User: A tryptophan sits on a loop at this site on an Actinomycetes thioesterase, near a largely hydrophobic helical surface. What does a minibinder need there?

Target: MALFKSKPVASKNELALRSTLVGKAWLRLGGTLLGRIAFSAAFALKAPYFATITPYVRKVEPGRAEISAPSWFFTHNHIGTFHAIASCNAAEAAMGLVMEASTPSTHRWLPKGMTVNYLKIVKGGVRATASLPENFDFSAITEGTDVPVAISIIDAEGNEVVNGTITTWVSPKPPRG

Starting binder: EDEEEEKLIEKLMRYLALLAQSGDPEGMQKFIEILIDFMENNPDDDDEEAMEKLDREFRRVFS

Computed backbone of the complex, before any changes:
């Protein structure tokens, strides 16, 4: 049972994550390897196009998410390196996670644009990180607003191979009725 | 994250990718259920026992 419910004080990250369905799911599942695999599978089931890059969700925090995508047959281009569009898919997956984990129920979001820079040939798999601006406050948004999500993708050696921005359109939800 | 954990991640995520590419959302849901049930029934298993039990269950269901 909730043996330690009253003992540990929830961290700020835990309180923020409890505010969204994605964040709550991550708090339940993200602490173990099998839980992260289950979370990743649920994500791919909900958005099945992402399954083409076999995304494994490594971290979900307020305003930040990280996924990895392995190098294998379906992520390769014709010369055997990680496909450039697979990198964009990974960036989109990370952005979707951070936005679903971070956007409160009073607001909604849509992707609006993507700018990417291919810095290096990608050998092996990738890790993609998506980040909202620091200390981003959704409550300050009273009308439709562009909100940039920073994208950074590293290779297995930690070298940045892709960067860019996904612009989202964030707006308050309309009143009931 | 050690090399054996990465191999397990790769193996299981490949099963998931194949289910998705075959257009099998019920298979993907079963994949998730197997993992959740396993975690609930084996919260203290070490990695070796967990990997063997899980691999057997996946072979049984998805062969």

Expert: We can compare each variant with the parent, the best design so far. All structures and outcomes here are computed predictions, untested by experiment.

User: Does the binder mutation R14->F, in helix 1, compromise recognition of the target?

Expert: No, predicted recognition is about the same, and the parent stays. Arginine and phenylalanine both rest against that tryptophan, target W72, so an aromatic ring seems to add little.

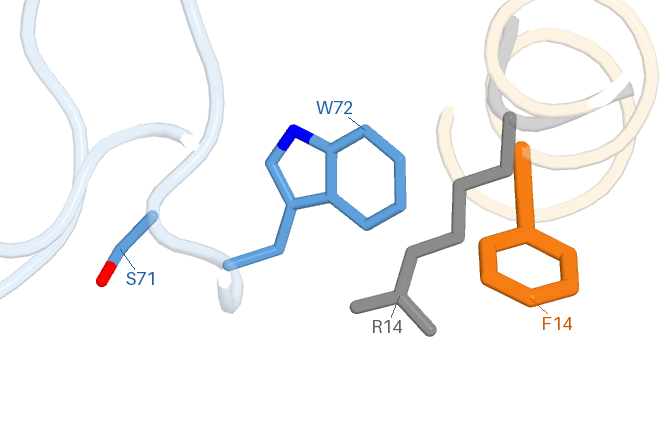
R14->F near target S71 and W72, with the old side chain gray, the new one orange and target residues blue. Here and below, any dashes link polar atoms that lie close in one sampled model; the text follows the consensus of the predictions, so the two can differ.

User: Evaluate the effect of M13->W with L35->I on affinity.

Expert: Predicted affinity decreases, so neither is kept. In helix 1, tryptophan trades target S40 for P70 and a hydrogen bond to the T54 backbone. In helix 2, isoleucine keeps target I37 and A38 and adds L34. These contacts don't explain the decline.

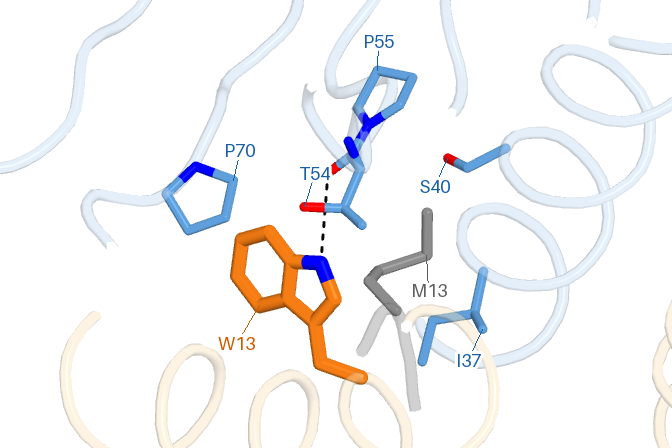
M13->W among target S40, T54 and P70.

User: Were the binder to carry L16->K and L18->F, how would it fare?

Expert: Likely worse than the parent, which stays. Lysine keeps target A41 and hydrogen-bonds to the P55 backbone, while binder position 18 loses its faint contact with target F74. Binder E6 and M28 lose target R58 and A44, respectively. A charge may suit this hydrophobic patch poorly, though neither helix 1 mutation is tested alone.

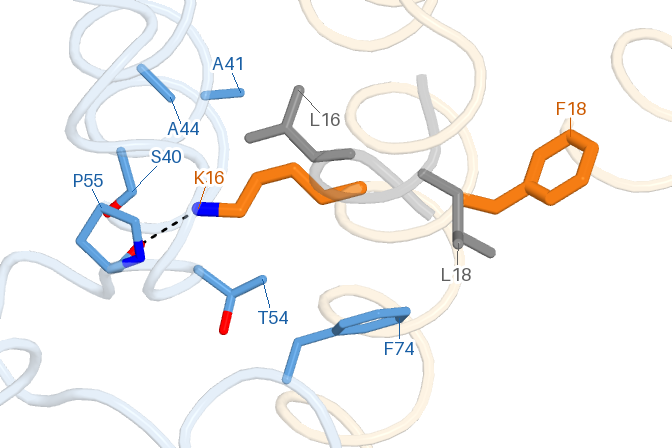
L16->K and L18->F with target A41, P55 and F74.

User: Does A17->F compromise recognition?

Expert: No, predicted recognition improves, making this the parent. Alanine in helix 1 touches target T54 and W72. Phenylalanine also reaches T52 and F74, although binder Q21 loses F74. The ring probably fills space beside the target's aromatic residues that a methyl group leaves empty.

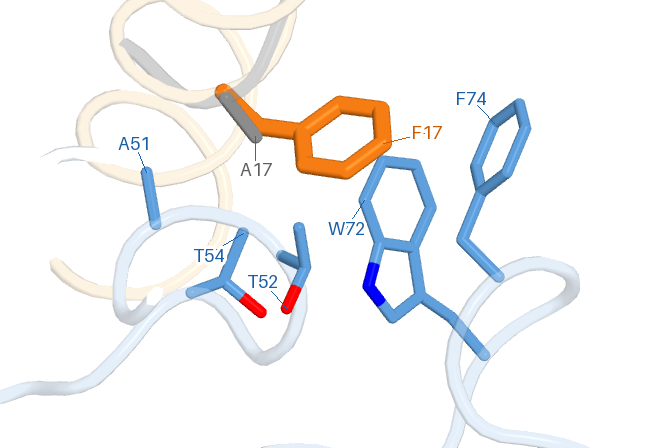
A17->F among target T52, T54, W72 and F74.

User: Evaluate the effect of L16->N on affinity.

Expert: Predicted affinity increases, and the mutation is kept. Both side chains touch target A41. Elsewhere, binder M13 gains target I37 and Y56, and binder I36 gains target L29, while some other contacts lapse. The benefit may come from the binder settling differently.

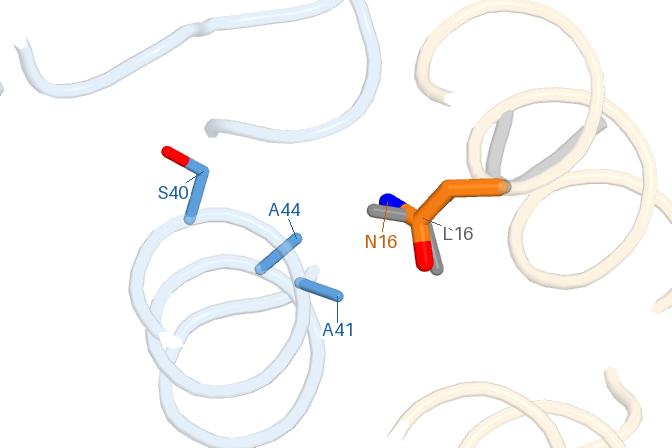
L16->N beside target S40, A41 and A44.

User: How would the binder fare with L35->F?

Expert: Likely far worse than the parent, so leucine stays. It fits against target I37 and A38, whereas the variant cannot be placed reliably on the target. The ring may be too bulky where these helices meet.

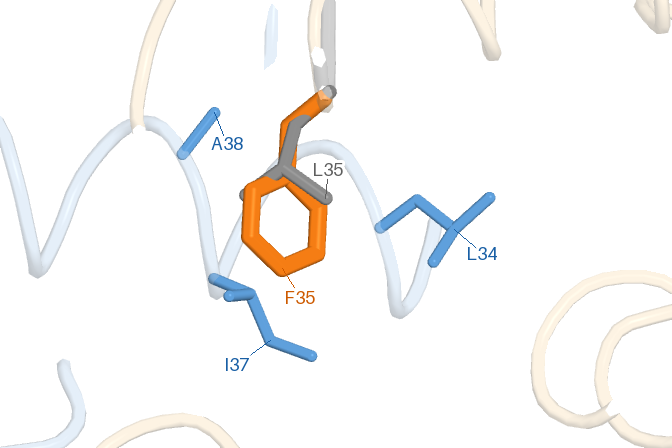
L35->F with target L34, I37 and A38.

User: Does P43->I, in the loop after helix 2, compromise recognition?

Expert: No, predicted recognition is essentially unaffected, and the parent stays. Proline only grazes target F4, and isoleucine finds no lasting partner. Binder F38 also loses target F4, at no evident cost.

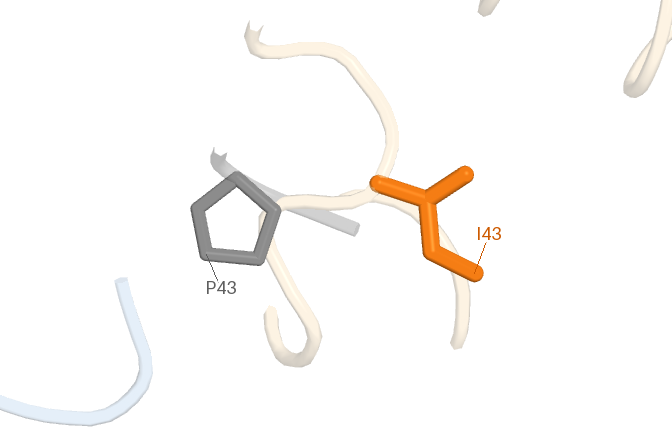
P43->I, with the old binder laid onto the new pose.

User: Evaluate the effect of D47->G, in helix 3.

Expert: No discernible effect on affinity is predicted, so it isn't kept. Aspartate lies against target M1, while glycine just brushes M1 and L3. Binder M39 gains target L34 and G35, perhaps offsetting lost contacts with target L29 and F4.

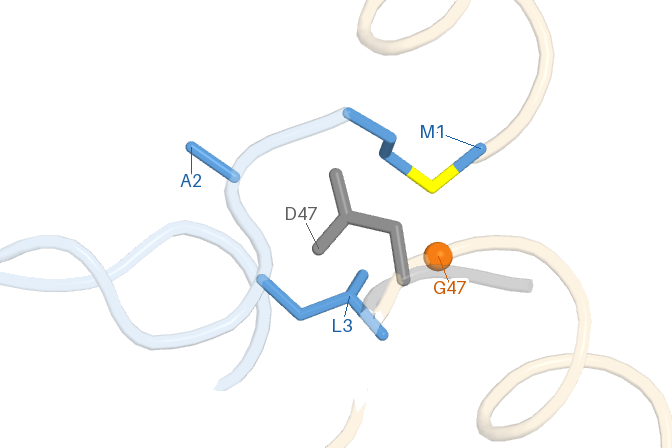
D47->G near target M1, A2 and L3.

User: Were the binder to carry P25->Y and M39->S, how would it fare?

Expert: Likely better than the parent, and both helix 2 mutations carry forward. Tyrosine settles against target L45, which proline hardly reaches. Serine gives up methionine's contact with target L29, but touches L34 and hydrogen-bonds to T32 and the G35 backbone. Either the hydrophobic cover or the small polar side chain could be responsible.

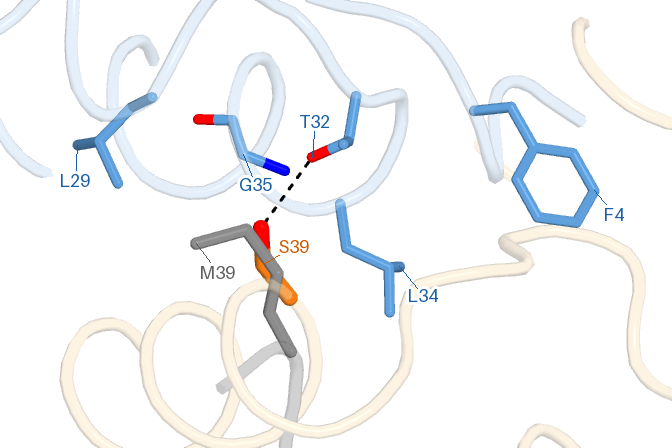
M39->S among target L29, T32, L34 and G35.

User: Does E6->D with M13->E compromise recognition?

Expert: Yes, predicted recognition is compromised, and both helix 1 mutations are dropped. The shorter aspartate loses the salt bridge to target R58. Glutamate only skims the surface around target S40, where methionine packs, and binder S39 loses its bond to target G35. Shorter reach or misplaced charge might be to blame.

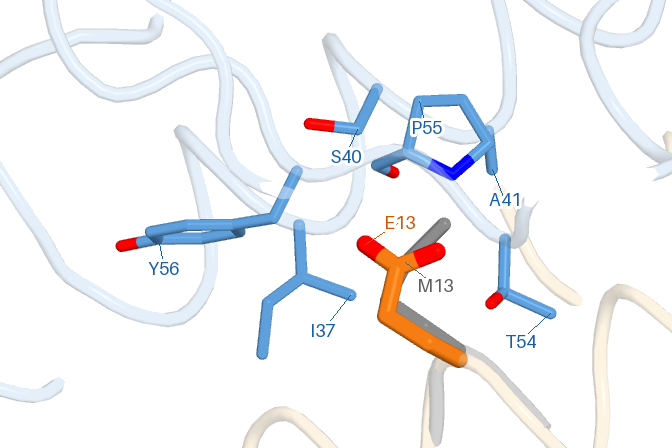
M13->E near target I37, S40, T54 and Y56.

User: Evaluate the effect of I32->W, in helix 2.

Expert: Predicted affinity decreases, so isoleucine stays. Tryptophan keeps target A41 and A42 and hydrogen-bonds to the A38 backbone, but loses L45. This alanine-rich face may prefer a compact aliphatic partner.

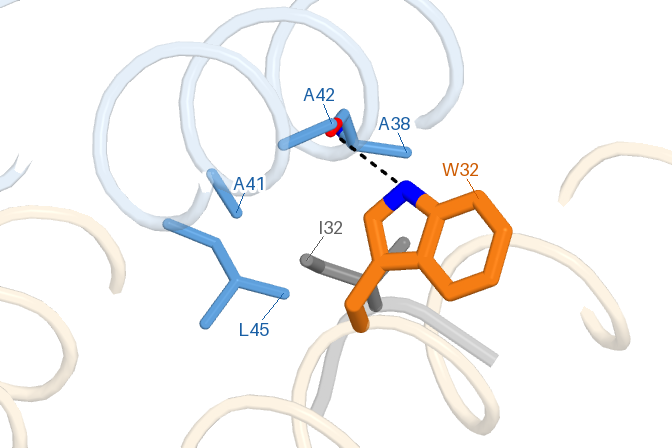
I32->W against target A38, A41, A42 and L45.

User: How would the binder fare with R14->W and E40->W?

Expert: Likely far worse than the parent, so both are discarded. Binder position 14 still touches target W72, but position 40, in helix 2, loses its salt bridge to target R28. Binder S39 also loses its bond to target G35. Since position 14 tolerates phenylalanine, the lost bridge is the likelier cause, though it isn't isolated.

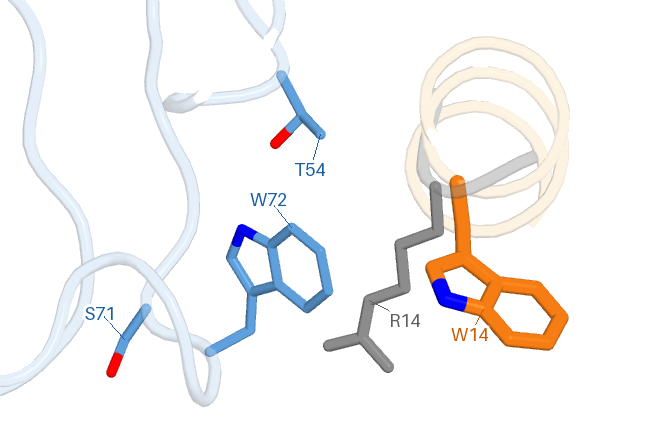
R14->W beside target T54, S71 and W72.

User: Does L54->I, in helix 3, compromise recognition?

Expert: Yes, predicted recognition suffers, and leucine stays. Both isomers touch target L34, and the variant even gains contacts elsewhere, so contacts don't explain it. Isoleucine's branching near the backbone may suit the helix less well.

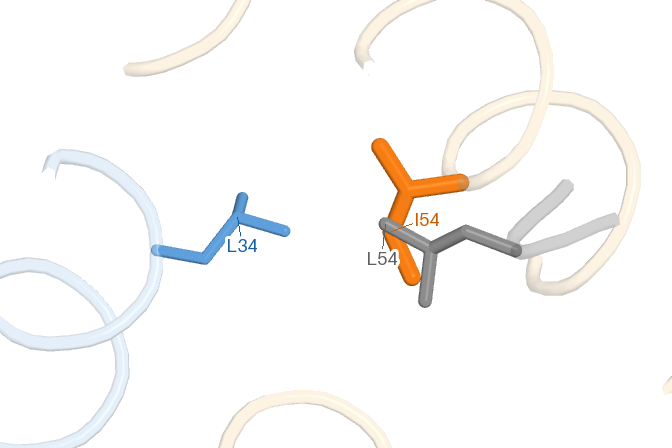
L54->I beside target L34.

User: Evaluate the effect of E5->M, in helix 1.

Expert: Predicted affinity shows no discernible change, and the parent stays. Both side chains lean on target L33, so glutamate's carbon stem may already supply enough packing.

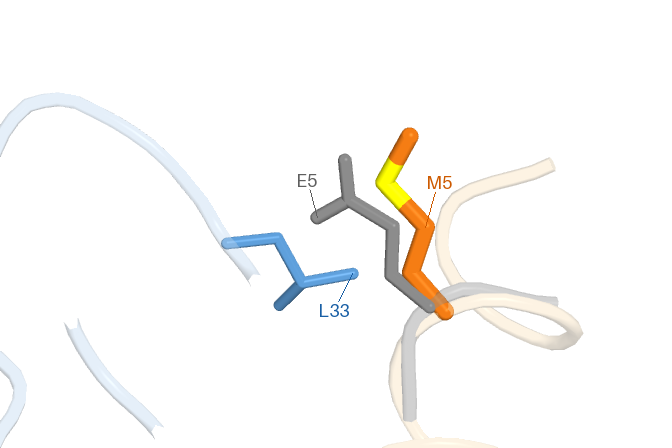
E5->M beside target L33.

User: Were the binder to carry N16->F and P43->Y, how would it fare?

Expert: Likely better than the parent, which it replaces. Phenylalanine keeps target A41 and adds L45, while tyrosine gives the loop a steady contact with target F4. Binder S39 loses its hydrogen bonds to the target. Added aromatic packing plausibly outweighs that, but neither ring can be credited alone.

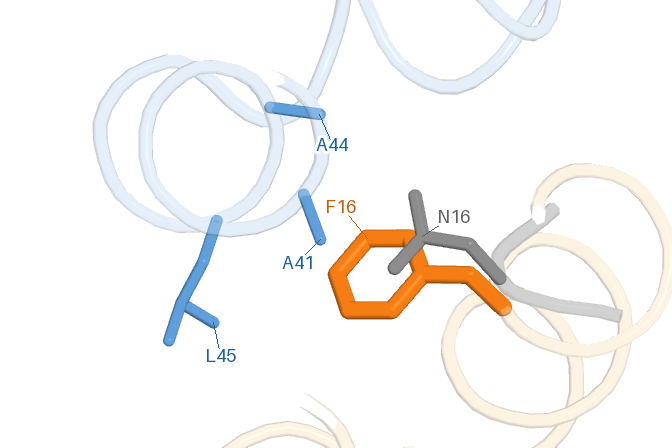
N16->F with target A41, A44 and L45.

User: Does D47->L compromise recognition?

Expert: Yes, predicted recognition is compromised, so aspartate stays. It touches target L3 in this parent, whereas leucine has no stable contact. Binder E5 loses target M1, and binder Y43 and A50 lose target F4. Glycine is tolerated in an earlier parent, so leucine may disturb packing against the target's N-terminus rather than remove an essential charge.

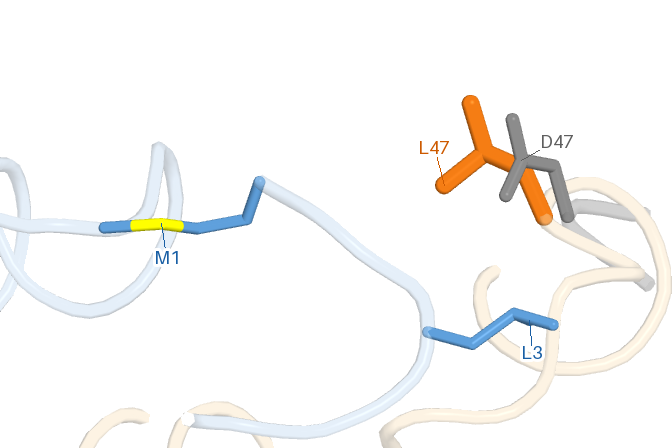
D47->L near target M1 and L3.

User: Evaluate the effect of E1->M with I9->V.

Expert: No discernible effect on affinity is predicted, and neither is kept. Methionine gives the binder's N-terminus a new contact with target Y56. In helix 1, the smaller valine keeps target I37 and Y56 but loses L33. The salt bridge to target R58 and binder Y43's contact with target F4 also lapse, so gains and losses may cancel.

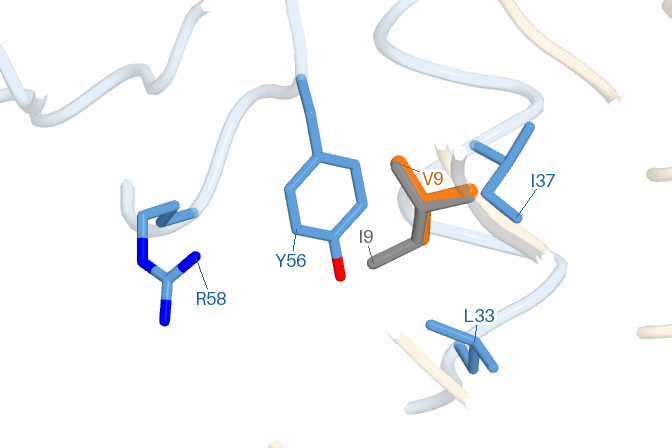
I9->V among target L33, I37, Y56 and R58.

User: Which design is best overall?

Expert: The one carrying L16->F (by way of asparagine), A17->F, P25->Y, M39->S and P43->Y. It is predicted to be far better than the start, with a confidently modelled interface.

Final binder: EDEEEEKLIEKLMRYFFLLAQSGDYEGMQKFIEILIDFSENNYDDDDEEAMEKLDREFRRVFS

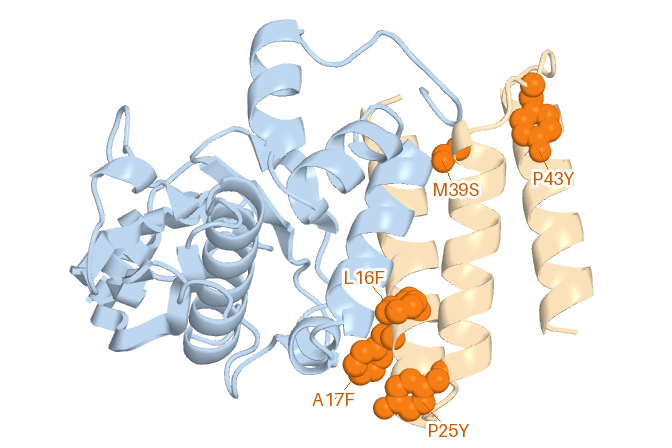
The final complex, with the target pale blue, the binder pale orange and side chains that differ from the start as orange spheres.

User: What does this target want from a binder?

Expert: The predictions favor an aliphatic center with aromatic rings around it. Binder I9, L12, I32, L35 and L54 cover the target helix from L33 to L45. Binder F17, beside target W72 and F74, is the best-supported ring. Binder F16 and Y25 on target L45, Y43 on target F4, and the small S39 are favored only within paired mutations. Position 16 need not be hydrophobic, since asparagine outperforms leucine there.

Paired mutations also suggest keeping binder M13, and E40 opposite target R28. Binder E6's bridge to target R58 is less certain, as one variant loses it without net cost. The predictions favor avoiding bulky rings at binder positions 32 and 35, isoleucine at 54, leucine at 47 and, more tentatively, charges at 13 and 16.